Interviewer: A glutamate on one of the target's strands meets both a tyrosine and an arginine of our 93-residue starting minibinder. The target is a HicB-like antitoxin domain-containing protein from Pseudomonadota.

Target sequence: MKFDPEAYTITIRKEEIDDEILYVGRVAEFPNISVFEEDFETARNLVIDAIKTLKNIADETHSEFPHPYLATSNEFRERASSFS

Starting binder: PSAKERRAAFFNRQVVEIADELLRQDLPPAQREAHRRIRRAAARGDADRVIELAAESPFAEVRRLRLPNGSEYVTVTLLGPGLEPLFYIRLRQ

Co-folded model of the target and the binder:
Amino acid sequence: MKFDPEAYTITIRKEEIDDEILYVGRVAEFPNISVFEEDFETARNLVIDAIKTLKNIADETHSEFPHPYLATSNEFRERASSFS
Amino acid sequence: PSAKERRAAFFNRQVVEIADELLRQDLPPAQREAHRRIRRAAARGDADRVIELAAESPFAEVRRLRLPNGSEYVTVTLLGPGLEPLFYIRLRQ
Repeated sequence: MKFDPEAYTITIRKEEIDDEILYVGRVAEFPNISVFEEDFETARNLVIDAIKTLKNIADETHSEFPHPYLATSNEFRERASSFS
Repeated sequence: PSAKERRAAFFNRQVVEIADELLRQDLPPAQREAHRRIRRAAARGDADRVIELAAESPFAEVRRLRLPNGSEYVTVTLLGPGLEPLFYIRLRQ
């Protein structure tokens, strides 16, 4: 299967954090990825960049890289999502 | 504090937290020392030094990113015990 950063389970959610409104980007397959940005497009671009960056480093270090989950969860249907 | 100062403080806090998570693991001595140095710089609030140390370290990666809207970021990844890329930390310029 070819590497596709958009195949991962990405969520972008508008949240209030420390009295600020931020767009929080997360990836289910990478619980250590979290981005907090002022707008949706920036958060999305940074999540995609994070996945690509980790893949490039995994290739350079000959490390295994997590695959996208095989099945779409019900959470995916209920969240604001930019997968499409 | 200014937006720039808040972003640097957030970046340094993330570095400390992630370095601490890695330092709780069984690391090879050289890797442990490299992460400690980066953690100390972050704890002092010295984001430029964090980036410099990460760029010199074989156990970290530093990359520069420019988004289509013109925003620039420096990203730091700290590697785990098997050199796996576990953590992605960013600083908006």

How are variants judged?

Designer: Each step mutates the reference, the best binder so far, and is compared with it. All structures and binding outcomes here are computed, and none is measured.

Interviewer: Begin with Arg63Ile/Gly82Glu. Arg63, on the first strand, touches target Thr53 and forms a salt bridge with Glu60, while loop residue Gly82 grazes target Ser63.

Designer: That ranks far lower, so the start remains the reference. The model cannot place this binder reliably, leaving no contacts to interpret.

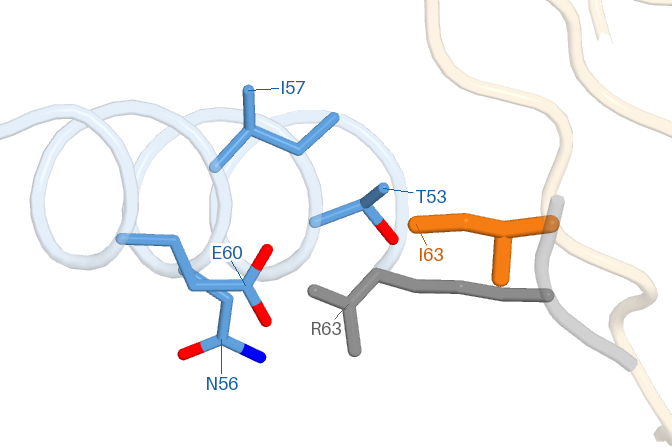
Arg63Ile near target Thr53, Asn56, Ile57 and Glu60, with the old side chain gray, the new one orange and target residues blue. Dashes in these pictures mark polar contacts in a single prediction; the text follows the consensus of the predictions, so the two can differ.

Interviewer: What about Glu84Val/Phe87Asn? In that same loop, Glu84 brushes target Ser63 and Phe87 rests on target Asn32.

Designer: The pair is predicted to boost binding and becomes the reference. Val84 settles against Ser63, and Asn87 only skims target Asn32 and Leu54. Binder Ile18 and Glu21 now reach Asn32, so removing the ring may let the first helix approach, though either mutation could be responsible.

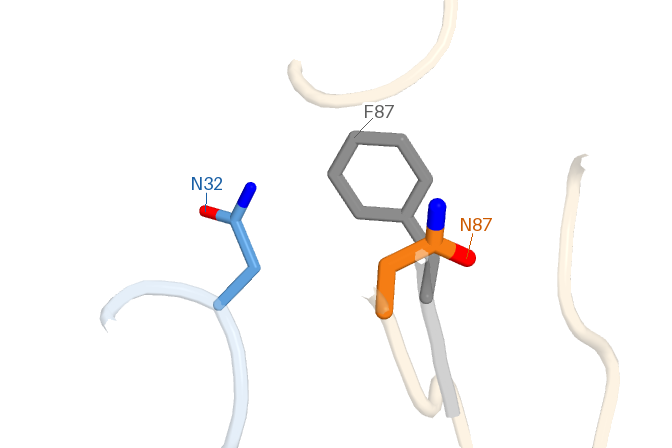
Phe87Asn beside target Asn32.

Interviewer: And Arg63Phe/Gly82Tyr? Arg63 now lies against target Ile57, still paired with Glu60, and Gly82 stays near target Ser63.

Designer: It is far inferior by the score. Phe63 covers target Thr53 and Ile57 but cannot form the salt bridge, and Tyr82 finds no lasting partner. The cost could be the lost charge or the loop's lost glycine flexibility.

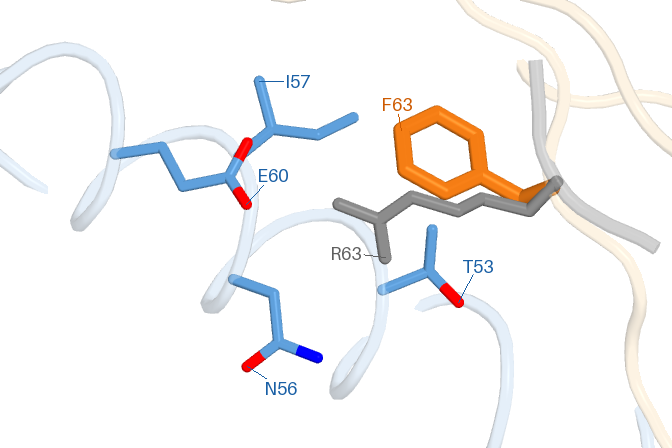
Arg63Phe among target Thr53, Asn56, Ile57 and Glu60.

Interviewer: Ile18Val/Val84Ile alters a helix residue touching target Asn32 and a loop residue touching target Ser63. What happens?

Designer: The variant is less likely to bind, by the model. Val18 loses Asn32, and Ile84 only grazes target Ser63 and Glu64. Valine may be too short at position 18, but its effect isn't isolated.

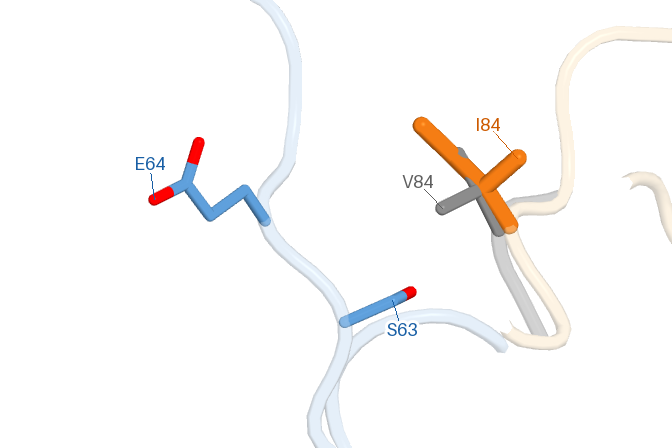
Val84Ile near target Ser63 and Glu64.

Interviewer: Take Tyr73Arg/Leu83Asn. Tyr73, on the second strand, hydrogen-bonds to target Glu37 and leans on it and Leu46. The backbone of loop residue Leu83 bonds to target Thr61 and Ser63.

Designer: This is computed to be strongly unfavorable. Asn83 keeps those backbone bonds and Arg73 pairs with Glu37, but binder Arg6 and Arg63 lose their salt bridges. Losing the ring against Leu46 may shift the binder, although Asn83 could contribute.

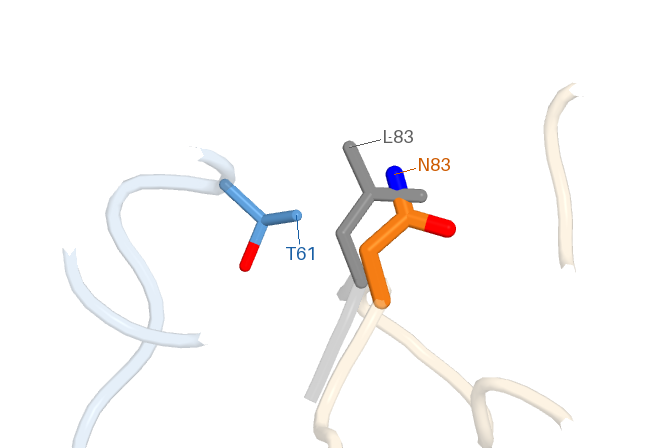
Leu83Asn beside target Thr61.

Interviewer: How does Arg90Pro fare? On the third strand, Arg90 touches target Val35, bonds to the Phe36 backbone and pairs with Glu37.

Designer: It ranks far higher and is the new reference. Pro90 merely brushes Val35, but binder Gln14 gains a hydrogen bond to the target's Ser34 backbone, and binder Leu67 and Tyr88 reach target Asn45 and Val35, respectively. A compact, rigid residue probably lets its neighbors seat more closely.

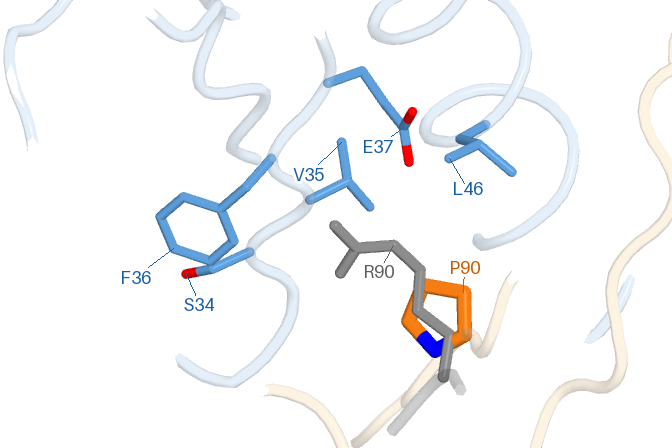
Arg90Pro with target Ser34, Val35, Phe36, Glu37 and Leu46.

Interviewer: Next is Leu65Ile/Tyr73His. Leu65, on the first strand, lies against target Asp49, and Tyr73 still meets target Glu37 and Leu46.

Designer: They rank about level with the reference, which stays. Ile65 keeps Asp49, and His73 keeps Leu46 without bonding to Glu37, suggesting that bond is dispensable.

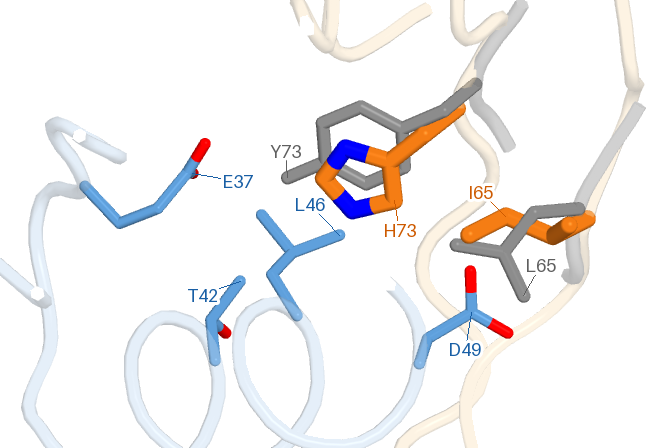
Tyr73His and Leu65Ile with target Glu37, Thr42, Leu46 and Asp49.

Interviewer: What of Glu61Arg? This first-strand glutamate touches target Ile57 and sits near the like charge of target Glu60.

Designer: It is computed to be neutral and isn't kept. Arg61 retains Ile57 and forms a salt bridge with Glu60. Competition from water may leave that pairing worth little.

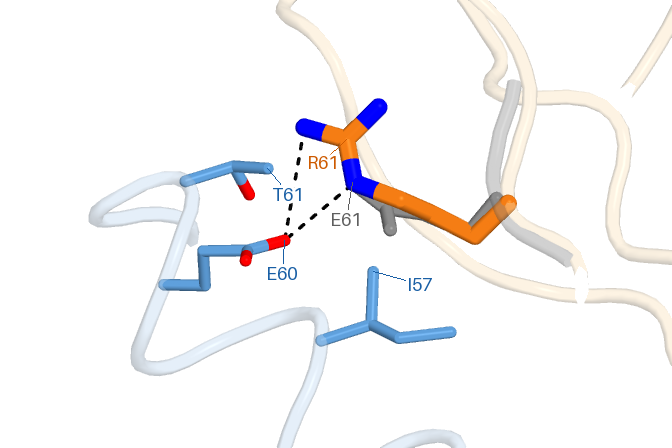
Glu61Arg near target Ile57, Glu60 and Thr61.

Interviewer: And Arg6Lys, where the first helix makes a salt bridge with target Glu20?

Designer: Predicted binding is essentially unchanged, so Arg6 stays. Lysine makes the same bridge, and either positive side chain seems to serve.

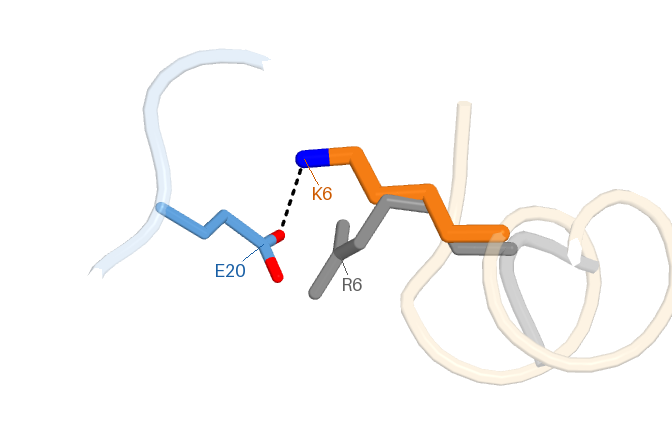
Arg6Lys beside target Glu20.

Interviewer: Along that helix comes Arg7His/Phe10Arg. Arg7 has no stable target partner, while Phe10 rests on target Phe36.

Designer: This step is superior by the score, and both mutations carry forward. His7 hydrogen-bonds to target Glu37. Arg10 pairs with target Glu20 while lying against Leu22 and Phe36. Arginine's long stem and charged tip plausibly suit a greasy patch bordered by acids, though His7 may share the credit.

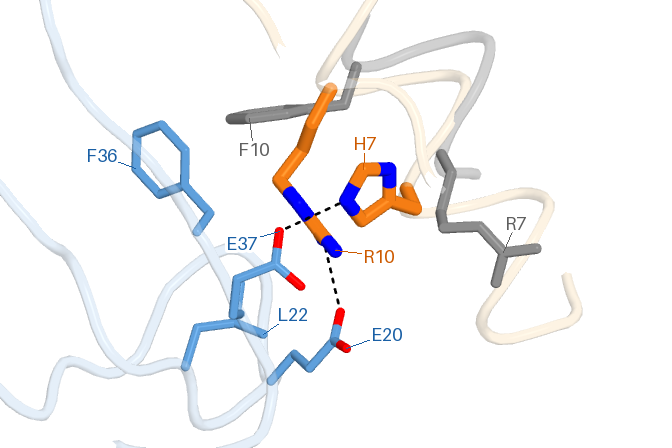
Phe10Arg and Arg7His with target Glu20, Leu22, Phe36 and Glu37.

Interviewer: What does Asn87Val do? The asparagine only skims target Asn32 and Leu54.

Designer: It is predicted to diminish binding. Val87 skims the same residues, but binder Arg63 loses target Ile57 and Glu60, and binder Thr77 loses Leu54. Asparagine may support a loop shape that branched valine disturbs.

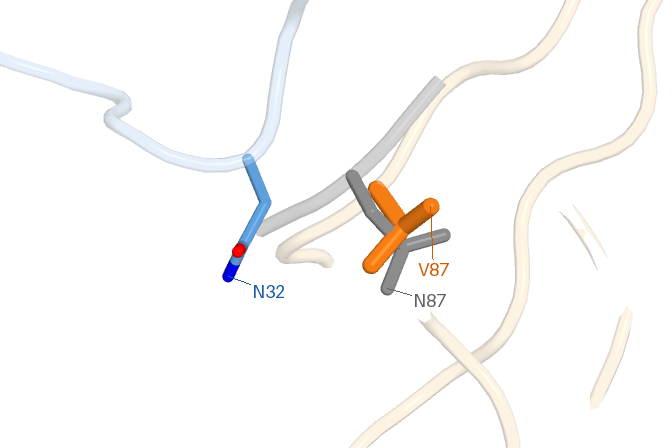
Asn87Val next to target Asn32.

Interviewer: Consider Tyr73Leu/Val84Thr. Tyr73 contacts target Glu37 and Leu46, and Val84 now just brushes target Ser63.

Designer: The combination ranks lower. Thr84 remains near Ser63 and Leu73 keeps Leu46, but both position 73 and binder His7 lose their bonds to Glu37. A flat ring may fit here better than leucine, though threonine could also matter.

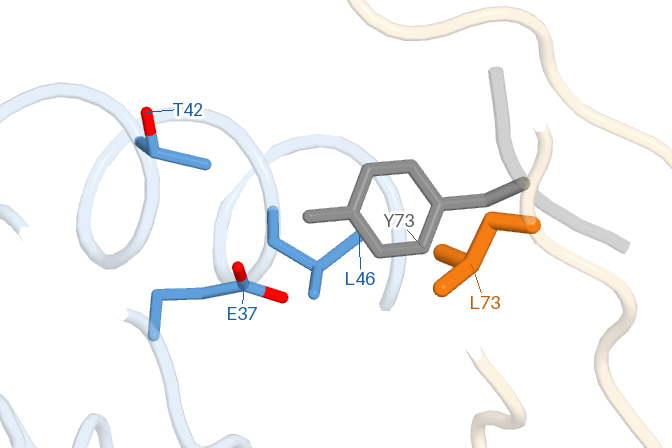
Tyr73Leu with target Glu37, Thr42 and Leu46.

Interviewer: And Val84Ser/Pro85Leu? Beside Val84's light contact with target Ser63, Pro85 nestles against Leu54, Ile57 and Ala58 on the target's helix.

Designer: By the model, that binder is much less likely to bind. Ser84 makes a backbone hydrogen bond with target Asn32, and Leu85 leaves the helical patch, only grazing Asn32. The pose shifts, perhaps because proline both shapes the loop and fills that patch.

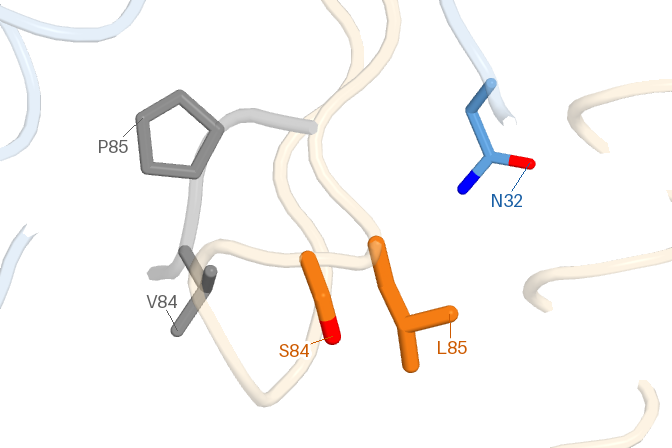
Pro85Leu and Val84Ser near target Asn32, with the old binder laid onto the new pose.

Interviewer: How about Leu83Arg? Leu83 leans on target Thr61 and bonds to it through the backbone.

Designer: The ranking hardly moves, and the reference stands. Arg83 keeps both contacts and adds a backbone bond to target Ser63, so this position probably works mainly through its backbone.

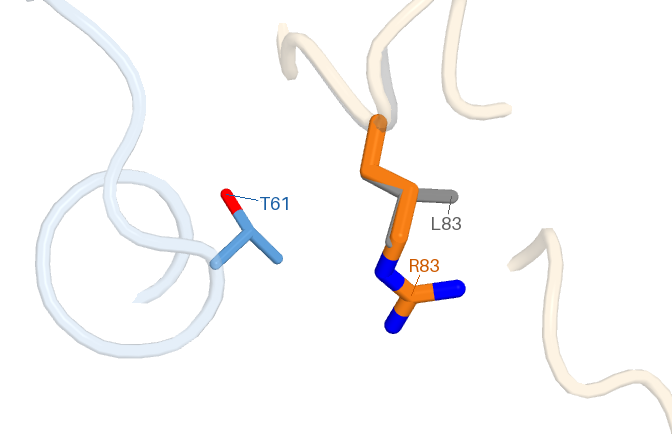
Leu83Arg beside target Thr61.

Interviewer: And Val84Met, at the glancing contact with target Ser63?

Designer: It is neither superior nor inferior by the score, so valine stays. Met84 only brushes target Ser63 and Glu64, apparently finding little to bury its longer chain against.

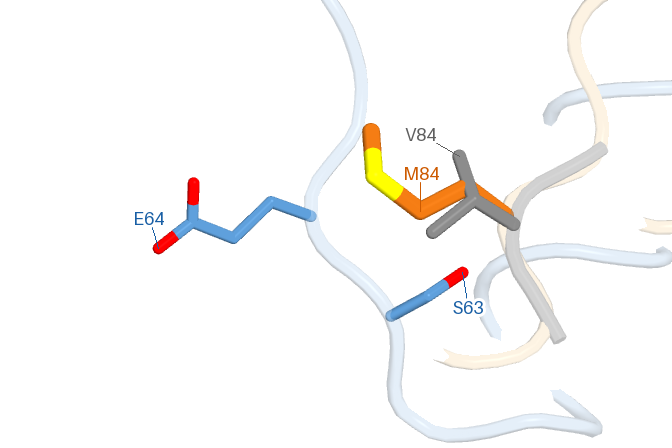
Val84Met near target Ser63 and Glu64.

Interviewer: Then Pro68Leu/Tyr73Phe. Loop residue Pro68 grazes target Asn45, and Tyr73 has its hydrogen bond to target Glu37 and its contact with Leu46.

Designer: The model finds it about as likely to bind, and it isn't adopted. Leu68 makes no lasting contact, while Phe73 lies against target Glu37, Thr42 and Leu46. As with histidine, the ring seems to matter more than the hydrogen bond.

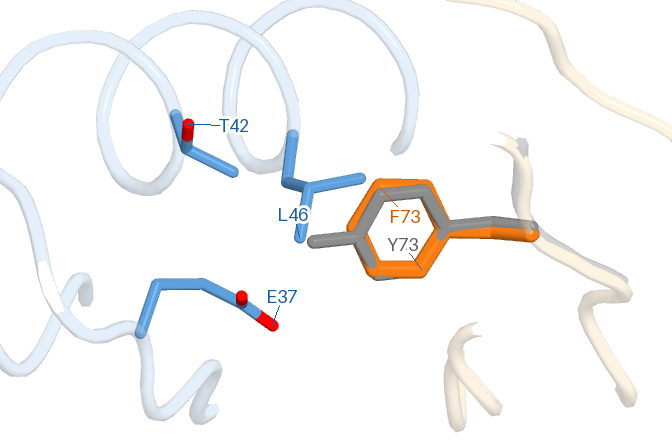
Tyr73Phe among target Glu37, Thr42 and Leu46.

Interviewer: What follows from Ala47Leu/Asn87Tyr? Ala47, in the third helix, has no regular target contact, and Asn87 skims target Asn32 and Leu54.

Designer: The pair is computed to be unfavorable. Leu47 stays off the interface, while Tyr87 presses on Asn32 and binder Ile18 loses that contact. This fits a ring at 87 crowding out the first helix, though Leu47 might affect the fold.

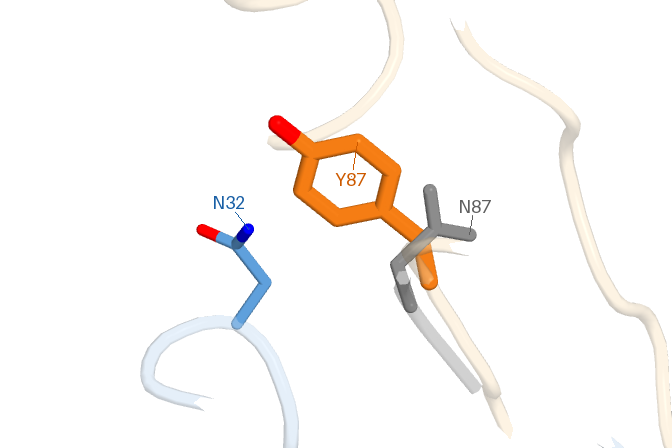
Asn87Tyr beside target Asn32.

Interviewer: And His7Asp/Leu79Glu? His7 hydrogen-bonds to target Glu37, and loop residue Leu79 lightly touches target Ile57.

Designer: Together they are predicted to diminish binding sharply. Neither new residue holds a target contact. Asp7 may be repelled by Glu37, and Glu79 may be ill suited beside nonpolar Ile57, but this step cannot separate the two.

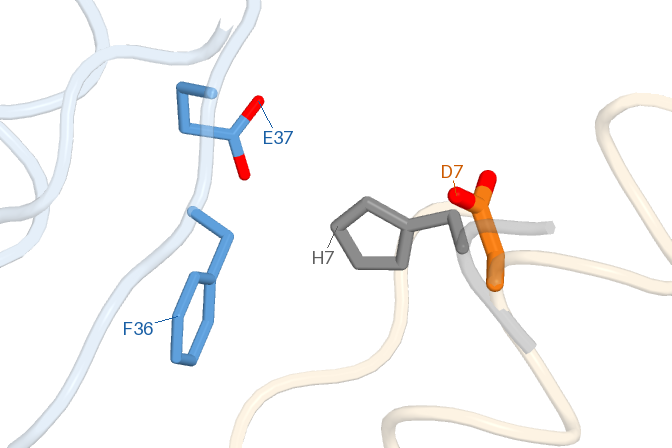
His7Asp near target Phe36 and Glu37.

Interviewer: Which design ranks highest overall?

Designer: The one carrying Arg7His/Phe10Arg/Glu84Val/Phe87Asn/Arg90Pro. It ranks far higher than the start, and its interface is predicted with confidence.

Its sequence: PSAKERHAARFNRQVVEIADELLRQDLPPAQREAHRRIRRAAARGDADRVIELAAESPFAEVRRLRLPNGSEYVTVTLLGPGLVPLNYIPLRQ

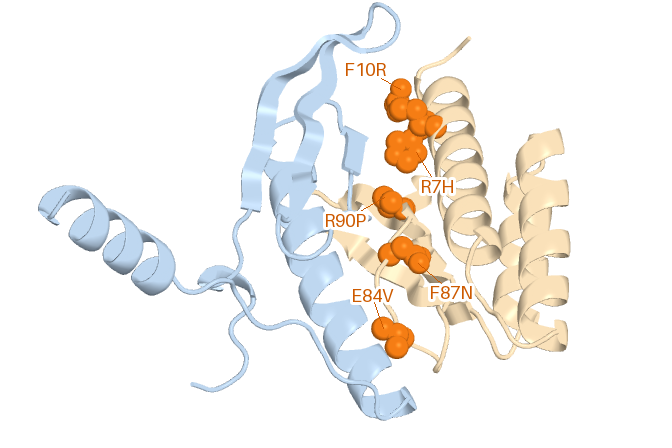
The whole final complex, with the target pale blue, the binder pale orange and side chains that differ from the start as orange spheres.

Interviewer: So what does this target want from a binder?

Designer: The predictions favor positive and polar groups on the binder's first helix, facing the target's acids: arginine or lysine at 6 for Glu20, and His7 together with Arg10 around Glu37, Glu20 and Phe36. They favor compact proline at 90 near target Val35, the one large gain traceable to a single mutation. Near target Asn32 they prefer asparagine at 87, with binder Ile18 and Glu21 reaching in.

Along the target's helix, they favor an aromatic ring at 73 against Leu46, and Pro85 against Leu54, Ile57 and Ala58. Binder Arg63 and Gly82 also look worth keeping, though all four preferences rest on paired mutations. Binder Leu67, Thr77 and Tyr88 line this surface too, but no step tests them. Position 61 tolerates arginine, as does 83, and 84 accepts valine or methionine.

The predictions argue against acids at 7 and 79 together, valine or a bulky ring at 87, and replacing Pro85 along with its neighbor Val84. They also give no reason to add a salt bridge for its own sake, since the fit of the surrounding interface appears to count for more.